The target was a GOLD domain-containing protein from Leeuwenhoekiella, and the sequence used may cover only one domain of it. Its binding site combined several strands with neighbouring loops.

Target sequence: MKIKTLFLIFSAFIAFSCDSISKTTTEESEECIKIETAYVSEVTGELEIEAGSTLDLTVSFPVMSGCGRFNEFKESVSGKTITIEVEAIYEGCICTMDIPIRTTTYAFKPSEKGDYTLKFKSSDSDYIEKTITVN

Starting nanobody: QWQLVESGGGLVQAGGSLRLSCTASGFIFSKYFMGWYRQTAGNEREWVAFILTYGAELYADSVKGRFTISRDNAKNTVYLQMNSLKPEDTAVYYCAAMGVGPDSELHWGQGTPVTVSS

In silico complex, binder last:
């Protein structure tokens, strides 16, 4: 009186278990990726250039684990004031519990003569300001 | 020449608070990240909190919302306020100083033991 019910349960359990495990393998690598703002700790380089030249500034920023590295600059321009944030990317599920300092290059290419103010975000409310004289 | 001297460790009951202090000498304090690592028996040291030269505060996930770091550049001193302490916070706490550039080295104090009893 109940022989048909036992047969269906057996087949369903085996098929669903194997299929769901194999579908998730590619998503696991993406789950270990985070993107966060990094605070600039130091900016070095020349503070005076000629118009038409490119100034390379070295930007240092701590990352919160060994997996962190530079991703990109986020810029906002208002006249001769440029506000710059560093975005860090963290890739990996197993990372050292350390605060490494990374470096990257900010290329400054002014179109006009004058004094520019470059503001590198160094905390939630503070900036490292560099006045660049373009002659 | 470099000295980092921790104080304020001790025995406290779970749910209690401690304030660690670290007084530094032999370098220009305001030019360094200041922070704290901790080490439990049989494990590697882990960073706990750092305060950057321009005042940004970094916290390990395990202490966020319970610990607060601060610095007083006029006194060459960094503080760690530890609230809502748990038995797993039991460790030797080390004051640390790190330069801001790519060639920075990490410098340590001798450590101050903290024991949180249940």
């Amino acid at each position: 009186m109940k022989i048909k019910t036992l047969f269906l349960i057996f087949s369903a359990f085996i098929a669903f278990s194997c299929d769901s495990i194999s579908k998730t393998t590619t998503e696991e690598s993406e789950e270990c990726i985070k993107i966060e703002t990094a605070y600039v700790s130091e900016v070095t380089g020349e503070l005076e250039i000629e118009a038409g030249s490119t100034l390379d500034l070295t930007v240092s920023f701590p990352v919160m684990s060994g997996c962190g590295r530079f991703n990109e600059f986020k810029e906002s321009v208002s006249g001769k004031t440029i506000t710059i944030e560093v975005e860090a990317i963290y890739e990996g599920c197993i990372c050292t519990m350390d605060i490494p300092i990374r470096t990257t290059t900010y290329a400054f290419k002014p179109s006009e003569k004058g004094d520019y103010t470059l503001k590198f975000k160094s905390s939630d409310s503070d900036y490292i300001e560099k006045t660049i004289t373009v002659n | 020449q470099w000295q980092l001297v921790e104080s304020g460790g001790g025995l406290v009951q779970a749910g209690g608070s401690l304030r660690l202090s670290c007084t530094a000498s032999g370098f220009i304090f305001s030019k360094y990240f200041m922070g704290w690592y901790r080490q439990t028996a049989g494990n590697e040291r882990e960073w706990v909190a750092f305060i950057l030269t321009y005042g940004a505060e970094l916290y390990a996930d395990s202490v966020k919302g319970r610990f607060t770091i601060s610095r007083d550049n006029a006194k060459n001193t960094v503080y760690l306020q530890m609230n809502s302490l748990k038995p797993e916070d039991t460790a030797v706490y080390y004051c640390a100083a790190m330069g801001v550039g790519p060639d920075s080295e990490l410098h340590w104090g001798q450590g101050t033991p903290v024991t949180v009893s249940s």

Residues are numbered sequentially along each chain, not by an antibody scheme. Every structure and effect described here came from a model's prediction of the interface, not from measurement.

In the starting binder, framework residues Tyr37, Glu46 and Trp47 met the target loop spanning Met97 to Ile99. CDR1 and CDR2 covered target Pro62, with CDR2 extending to Tyr39 and Ile128, while CDR3 reached Ser41, Ile101 and Thr103. Each candidate was made from, and compared with, the best design so far, called the reference.

## Candidate 1: Y54W and L58F

According to the prediction, Y54W with L58F made the binder far worse at holding the target. In CDR2, Tyr54 had rested against target Ser122 and Ile128, while Leu58 had grazed Met64 and Ile99. The enlarged variant could not be placed reliably, so neither change could be singled out.

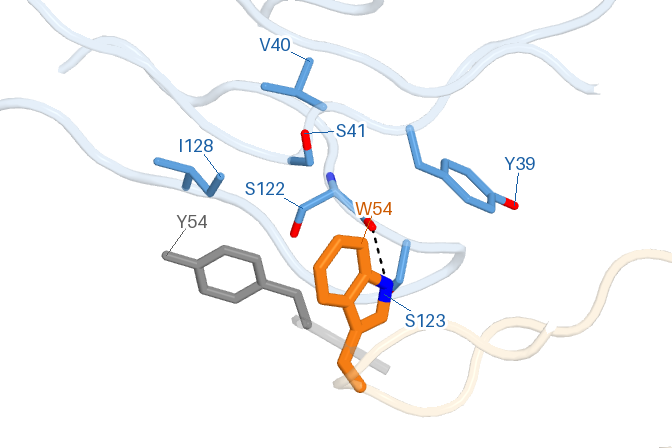
Y54W is shown with the old side chain in gray, the new one in orange, and target residues including Tyr39, Ser122 and Ile128 in blue. Throughout, dashed lines are the polar contacts of just the one model drawn; the text counts only contacts that most of the models share.

## Candidate 2: L52A

The binder bearing L52A was predicted to engage the target far less tightly than the reference did. Leu52 in CDR2 had covered target Pro62, and with alanine no dependable binding arrangement emerged. A methyl group was probably too short to maintain that hydrophobic contact.

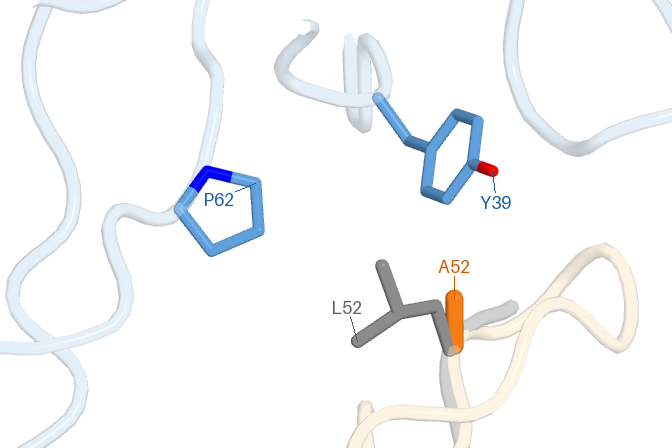
L52A is overlaid on the earlier design's pose, beside target Tyr39 and Pro62.

## Candidate 3: F33M

As a result of F33M, predicted affinity increased. Phe33 in CDR1 had touched target Ser41, Pro62 and Ile101, whereas methionine kept only Pro62, and binder Met98 lost target Ile99. These losses did not explain the gain, although a flexible chain may have fitted more easily than a rigid ring. F33M was carried forward into the reference.

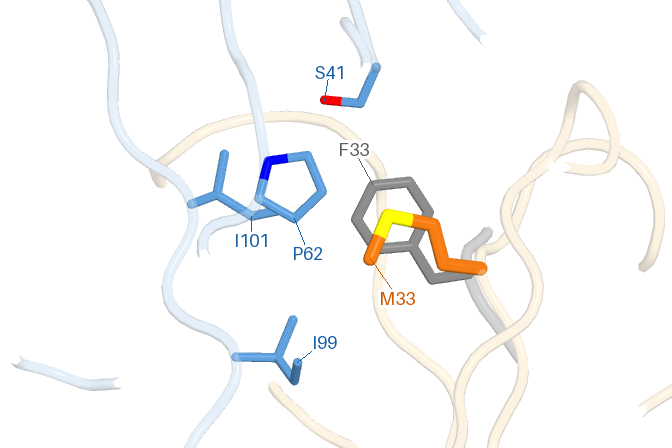
F33M is shown with target Ser41, Pro62, Ile99 and Ile101.

## Candidate 4: Y54E

The CDR2 change Y54E left predicted binding about as it was. Glutamate lay against target Ser122 and Ile128 just as tyrosine had, suggesting that this contact did not require an aromatic ring. The reference kept Tyr54.

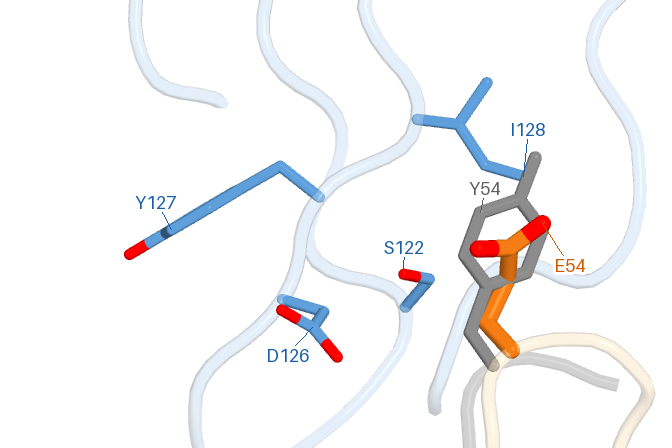
Y54E is shown with target Ser122, Asp126, Tyr127 and Ile128.

## Candidate 5: L52F and Y54R

In the model, L52F with Y54R made the binder worse at holding the target. Phe52 kept leucine's contact with target Pro62 and added Tyr39 and Ser41. Arg54 retained target Ile128, left Ser122, and formed a salt bridge with Asp126 and a hydrogen bond to the Tyr127 backbone. The richer contacts did not account for the decline, and the pair was dropped.

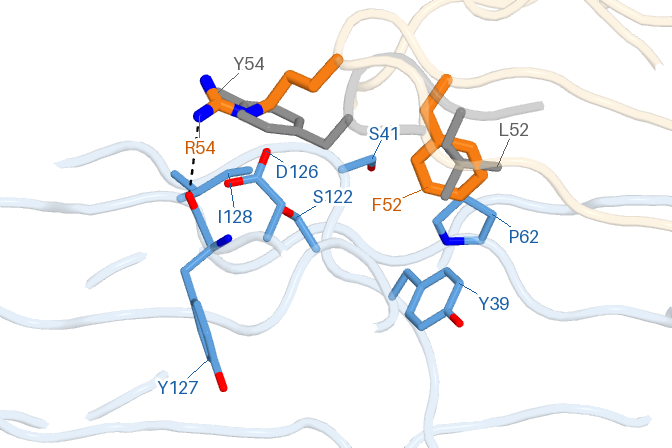
L52F and Y54R are shown among target residues including Tyr39, Pro62, Asp126 and Tyr127.

## Candidate 6: L52F and M98R

With L52F and M98R, the binder was expected to engage the target far less tightly than the reference. Phe52 again spread from target Pro62 onto Tyr39 and Ser41. In CDR3, Arg98 kept methionine's contact with target Ile101, adding a salt bridge to Asp98 and a hydrogen bond to the Ile99 backbone. Phe52 was common to this setback and the previous one, hinting that its ring fitted poorly, but it was not tested alone.

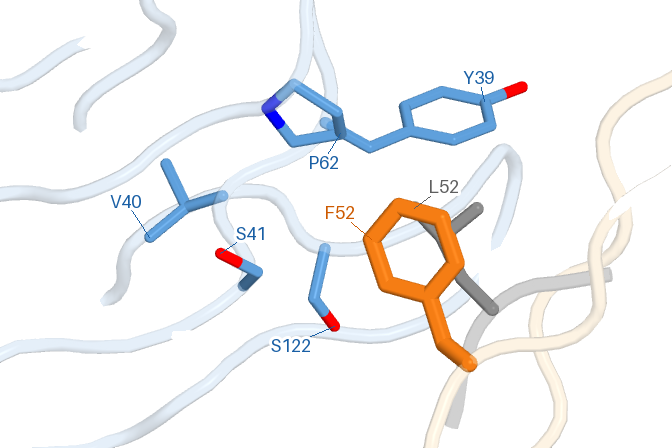
L52F is shown near target Tyr39, Ser41 and Pro62.

## Candidate 7: Y54R and M98R

With Y54R and M98R together, computed affinity rose. Arg54 preserved tyrosine's contacts with target Ser122 and Ile128 while pairing with Asp126 and bonding to the Tyr127 backbone. Arg98 stayed against target Ile101 and gained a hydrogen bond to the Ile99 backbone, and binder Pro102 also reached Ile101.

Arginine can lay its aliphatic stem along a hydrophobic residue while its charged tip finds a carboxylate or carbonyl, which plausibly suited both sites. Neither change was isolated, but their joint success cast further suspicion on Phe52 in the earlier pairs. Both arginines joined Met33 in the reference.

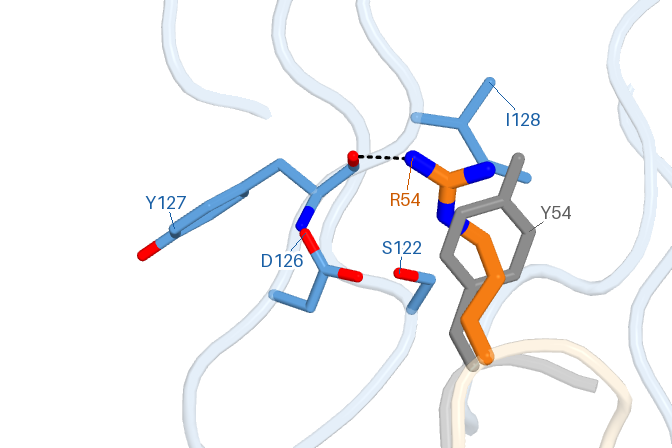
Y54R is shown with target Ser122, Asp126, Tyr127 and Ile128.

## Candidate 8: R98P

The CDR3 change R98P greatly weakened predicted binding. Arg98 had bonded to the backbone of target Ile99 and leaned on Ile101, but the proline variant found no convincing position on the target. Proline could not donate that hydrogen bond and may also have distorted the base of CDR3.

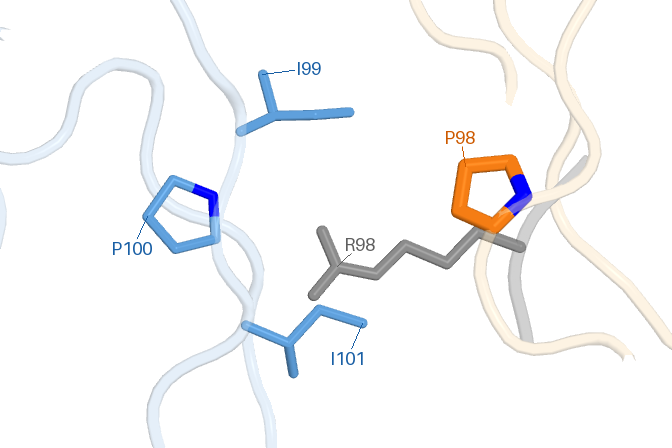
R98P is overlaid on the earlier design's pose, beside target Ile99, Pro100 and Ile101.

## Candidate 9: R54I and G101M

According to the prediction, R54I with G101M worsened the binder's hold. Ile54 still met target Ser122 and Ile128 but lacked arginine's polar links to Asp126 and Tyr127. Met101 in CDR3, like the glycine before it, made only marginal contact. Elsewhere, binder Val100 lost its backbone hydrogen bond to target Ser41, and binder Ala56 lost target Tyr39. The missing polar bonds may have outweighed new contacts made by binder Met33 and Leu52.

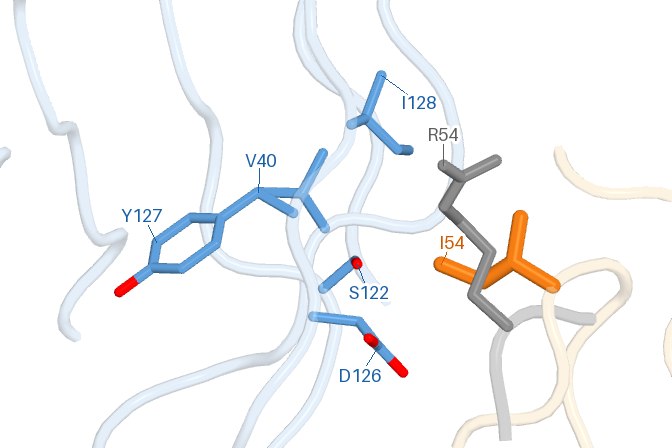
R54I is shown near target Ser122, Asp126, Tyr127 and Ile128.

## Candidate 10: A56F

The binder bearing A56F was modelled as engaging the target far less tightly than the reference. Phe56 in CDR2 met the same target residues as alanine, Tyr39 and Ser123. Binder Arg54 lost target Ser122, and target Ile101 exchanged its contact with binder Pro102 for one with Met33. The ring may have been too large for this spot, shifting the surrounding interface.

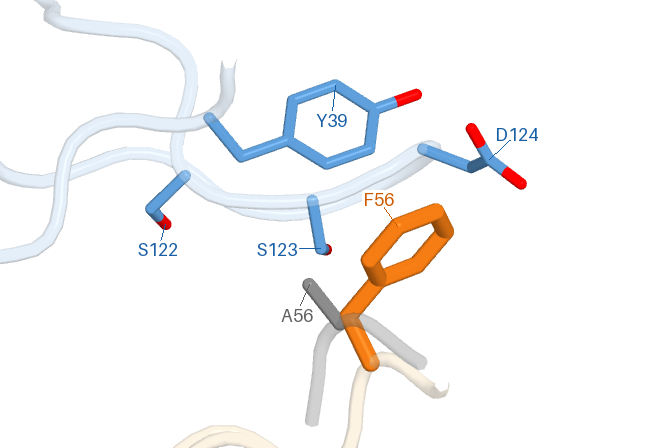
A56F is shown with target Tyr39, Ser122, Ser123 and Asp124.

## Candidate 11: A56T and V100T

As a result of A56T and V100T, predicted affinity decreased. Both threonines kept the earlier contacts and added a hydrogen bond, Thr56 to the backbone of target Ser122 and Thr100 to target Glu42. Binder Leu58 gained target Ile99, while Arg54 and Pro102 lost target Ser122 and Ile101, respectively. The new bonds perhaps failed to repay the cost of stripping water from the hydroxyl groups.

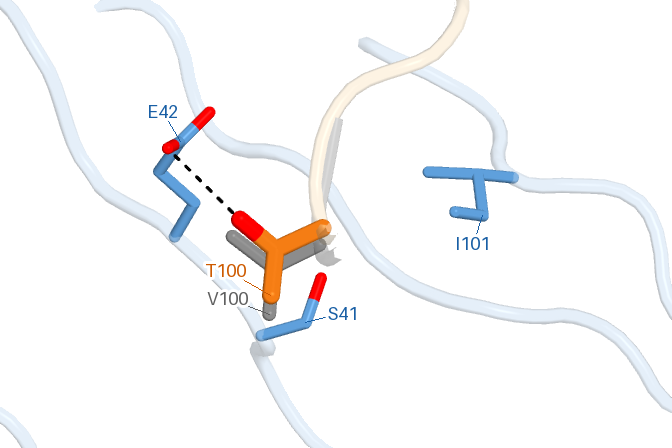
V100T is shown with target Ser41, Glu42 and Ile101.

## Candidate 12: R54E and V100W

The loop changes R54E and V100W sharply weakened computed binding. Glu54 kept only target Ile128, giving up the links to Ser122, Asp126 and Tyr127. Trp100 reached target Ile101 but lost valine's backbone hydrogen bond to Ser41, and binder Pro102 came away from target Ile101 and Thr103. Glutamate had earlier been tolerated in place of tyrosine, so the loss of arginine, the bulk of tryptophan, or both seemed likelier causes than negative charge alone.

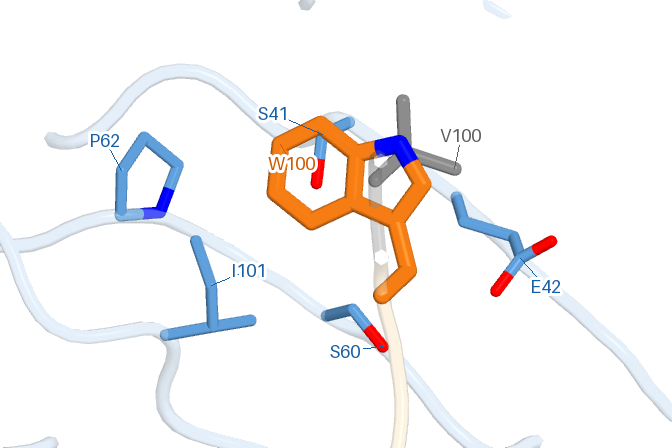
V100W is shown near target Ser41, Glu42 and Ile101.

## Candidate 13: V100I and G101Y

In the prediction, V100I with G101Y made the binder neither clearly better nor worse at holding the target. Ile100 kept target Glu42 but lost Ser41, including the backbone hydrogen bond. Tyr101, like glycine, only skimmed target Glu42, Ser60 and Ile101. The Ser41 bond therefore appeared dispensable in this setting, and the reference stood.

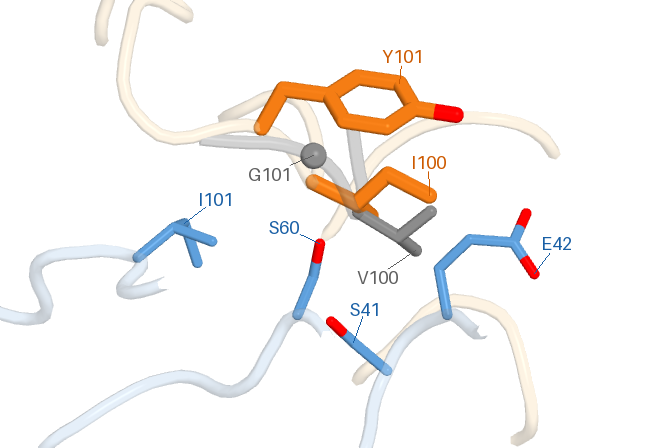
V100I and G101Y are shown with target Ser41, Glu42, Ser60 and Ile101.

## Candidate 14: L58V and R98V

The binder carrying L58V and R98V was predicted to engage the target much less tightly than the reference. Leu58 had by then settled against target Tyr39 and Pro62, whereas Val58 met Met64 instead. Val98 made no consistent contact, abandoning arginine's hold on target Ile99 and Ile101. Both valines probably lacked reach, though their effects could not be separated.

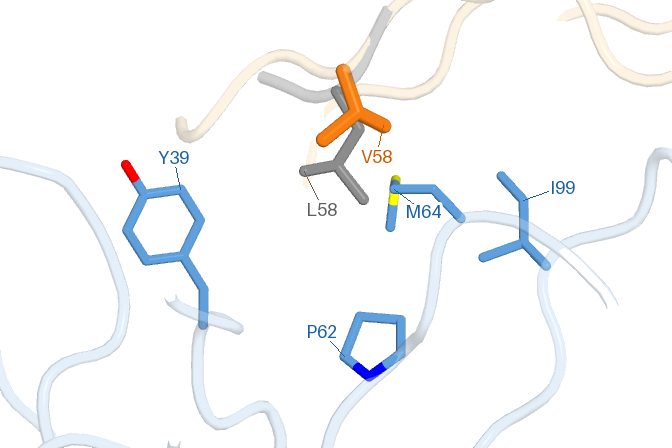
L58V is shown with target Tyr39, Pro62, Met64 and Ile99.

## Candidate 15: L52H and R98Y

With L52H and R98Y, expected affinity fell steeply. Leu52 had covered target Pro62 and Arg98 had held target Ile99 and Ile101, but the new complex was too uncertain for contacts to be read. The result agreed with earlier losses on replacing either residue, without showing which mattered more.

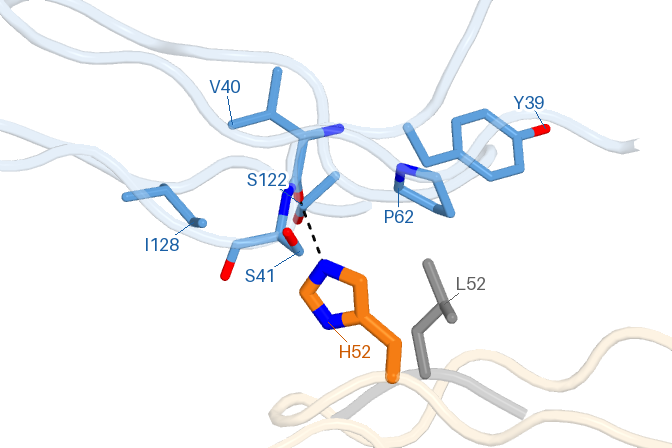
L52H is shown near target Tyr39, Ser41 and Pro62.

## Candidate 16: G99F

The CDR3 change G99F strengthened predicted binding. Gly99 had scarcely reached target Ile101, and Phe99 only brushed Glu42 and Ile101, so direct contact explained little. Elsewhere, binder Met33 gained target Ile99 and Ile101, and binder Leu58 gained target Met64, while binder Arg54, Val100 and Pro102 lost some contact. The ring may have acted indirectly, by stiffening or reshaping CDR3. This candidate became the reference.

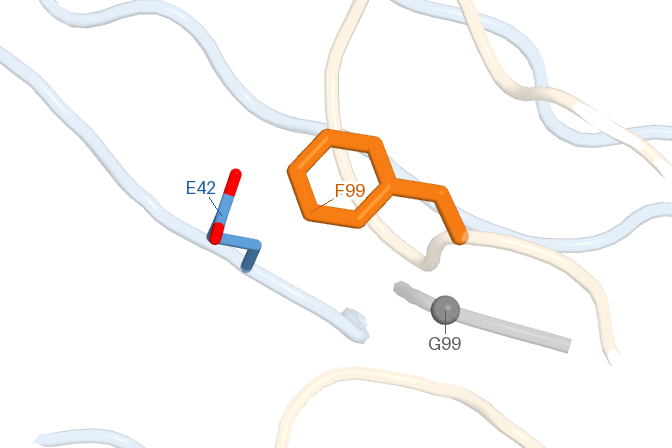
G99F is shown with target Glu42.

## Candidate 17: M33K and L52N

According to the model, M33K with L52N made the binder far worse at holding the target. Met33 had covered target Pro62, Ile99 and Ile101, sharing Pro62 with binder Leu52, and the variant gave no trustworthy complex. Charged and polar groups were probably a poor match for this hydrophobic patch, and neither change was kept.

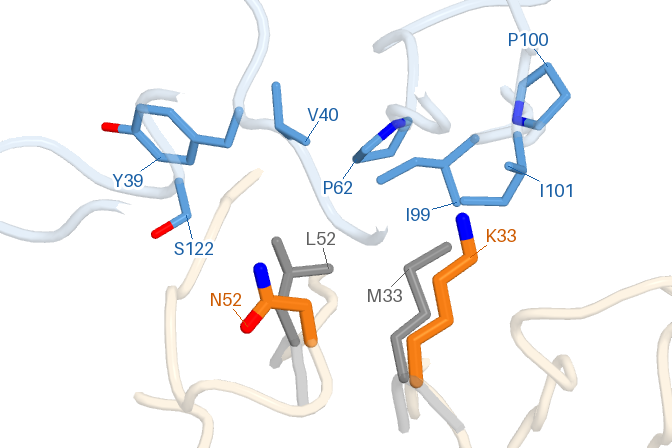
M33K and L52N are overlaid on the earlier design's pose, near target Tyr39, Pro62, Ile99 and Ile101.

## The resulting design

The best design overall was candidate 16, which carried F33M, Y54R, M98R and G99F. It was predicted to bind far better than the starting nanobody, and its interface was modelled with confidence.

Final sequence: QWQLVESGGGLVQAGGSLRLSCTASGFIFSKYMMGWYRQTAGNEREWVAFILTRGAELYADSVKGRFTISRDNAKNTVYLQMNSLKPEDTAVYYCAARFVGPDSELHWGQGTPVTVSS

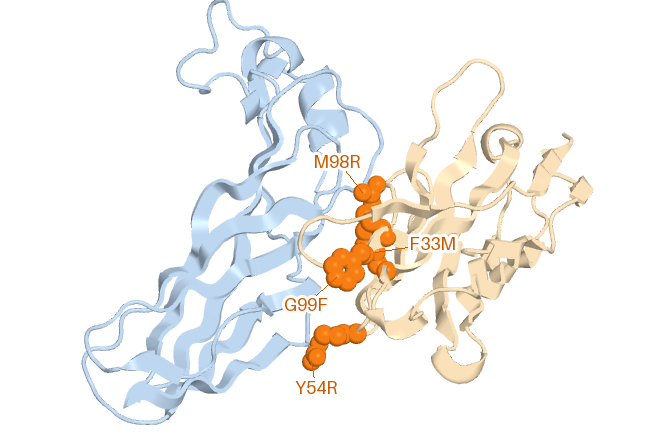
The whole final complex is shown with the target in pale blue, the binder in pale orange, and side chains that differ from the start as orange spheres.

## What the target wanted

The predictions favored hydrophobic side chains of moderate size over target Pro62, Ile99 and Ile101, supplied by binder Met33, Leu52 and Leu58. Beside them, binder Tyr37, Glu46, Trp47 and Phe50 held the target's Met97 to Ile99 loop, although these positions were never varied. Arginines at binder positions 54 and 98 were favored as a pair. In the final model they formed salt bridges with target Asp126 and Asp98, respectively, and hydrogen bonds to the nearby backbone. Alanine was preferred at binder position 56 and phenylalanine at 99, the latter probably for its effect on loop shape.

The predictions argued against shortening binder Leu52, placing a large ring at 56, or putting proline at 98. On the weaker evidence of paired changes, they also disfavored aromatic or polar residues at 52, lysine at 33, tryptophan at 54 or 100, valine or phenylalanine at 58, and valine or tyrosine at 98. Extra contacts and hydrogen bonds did not reliably improve predicted binding, and a good fit over the hydrophobic patch appeared to matter more.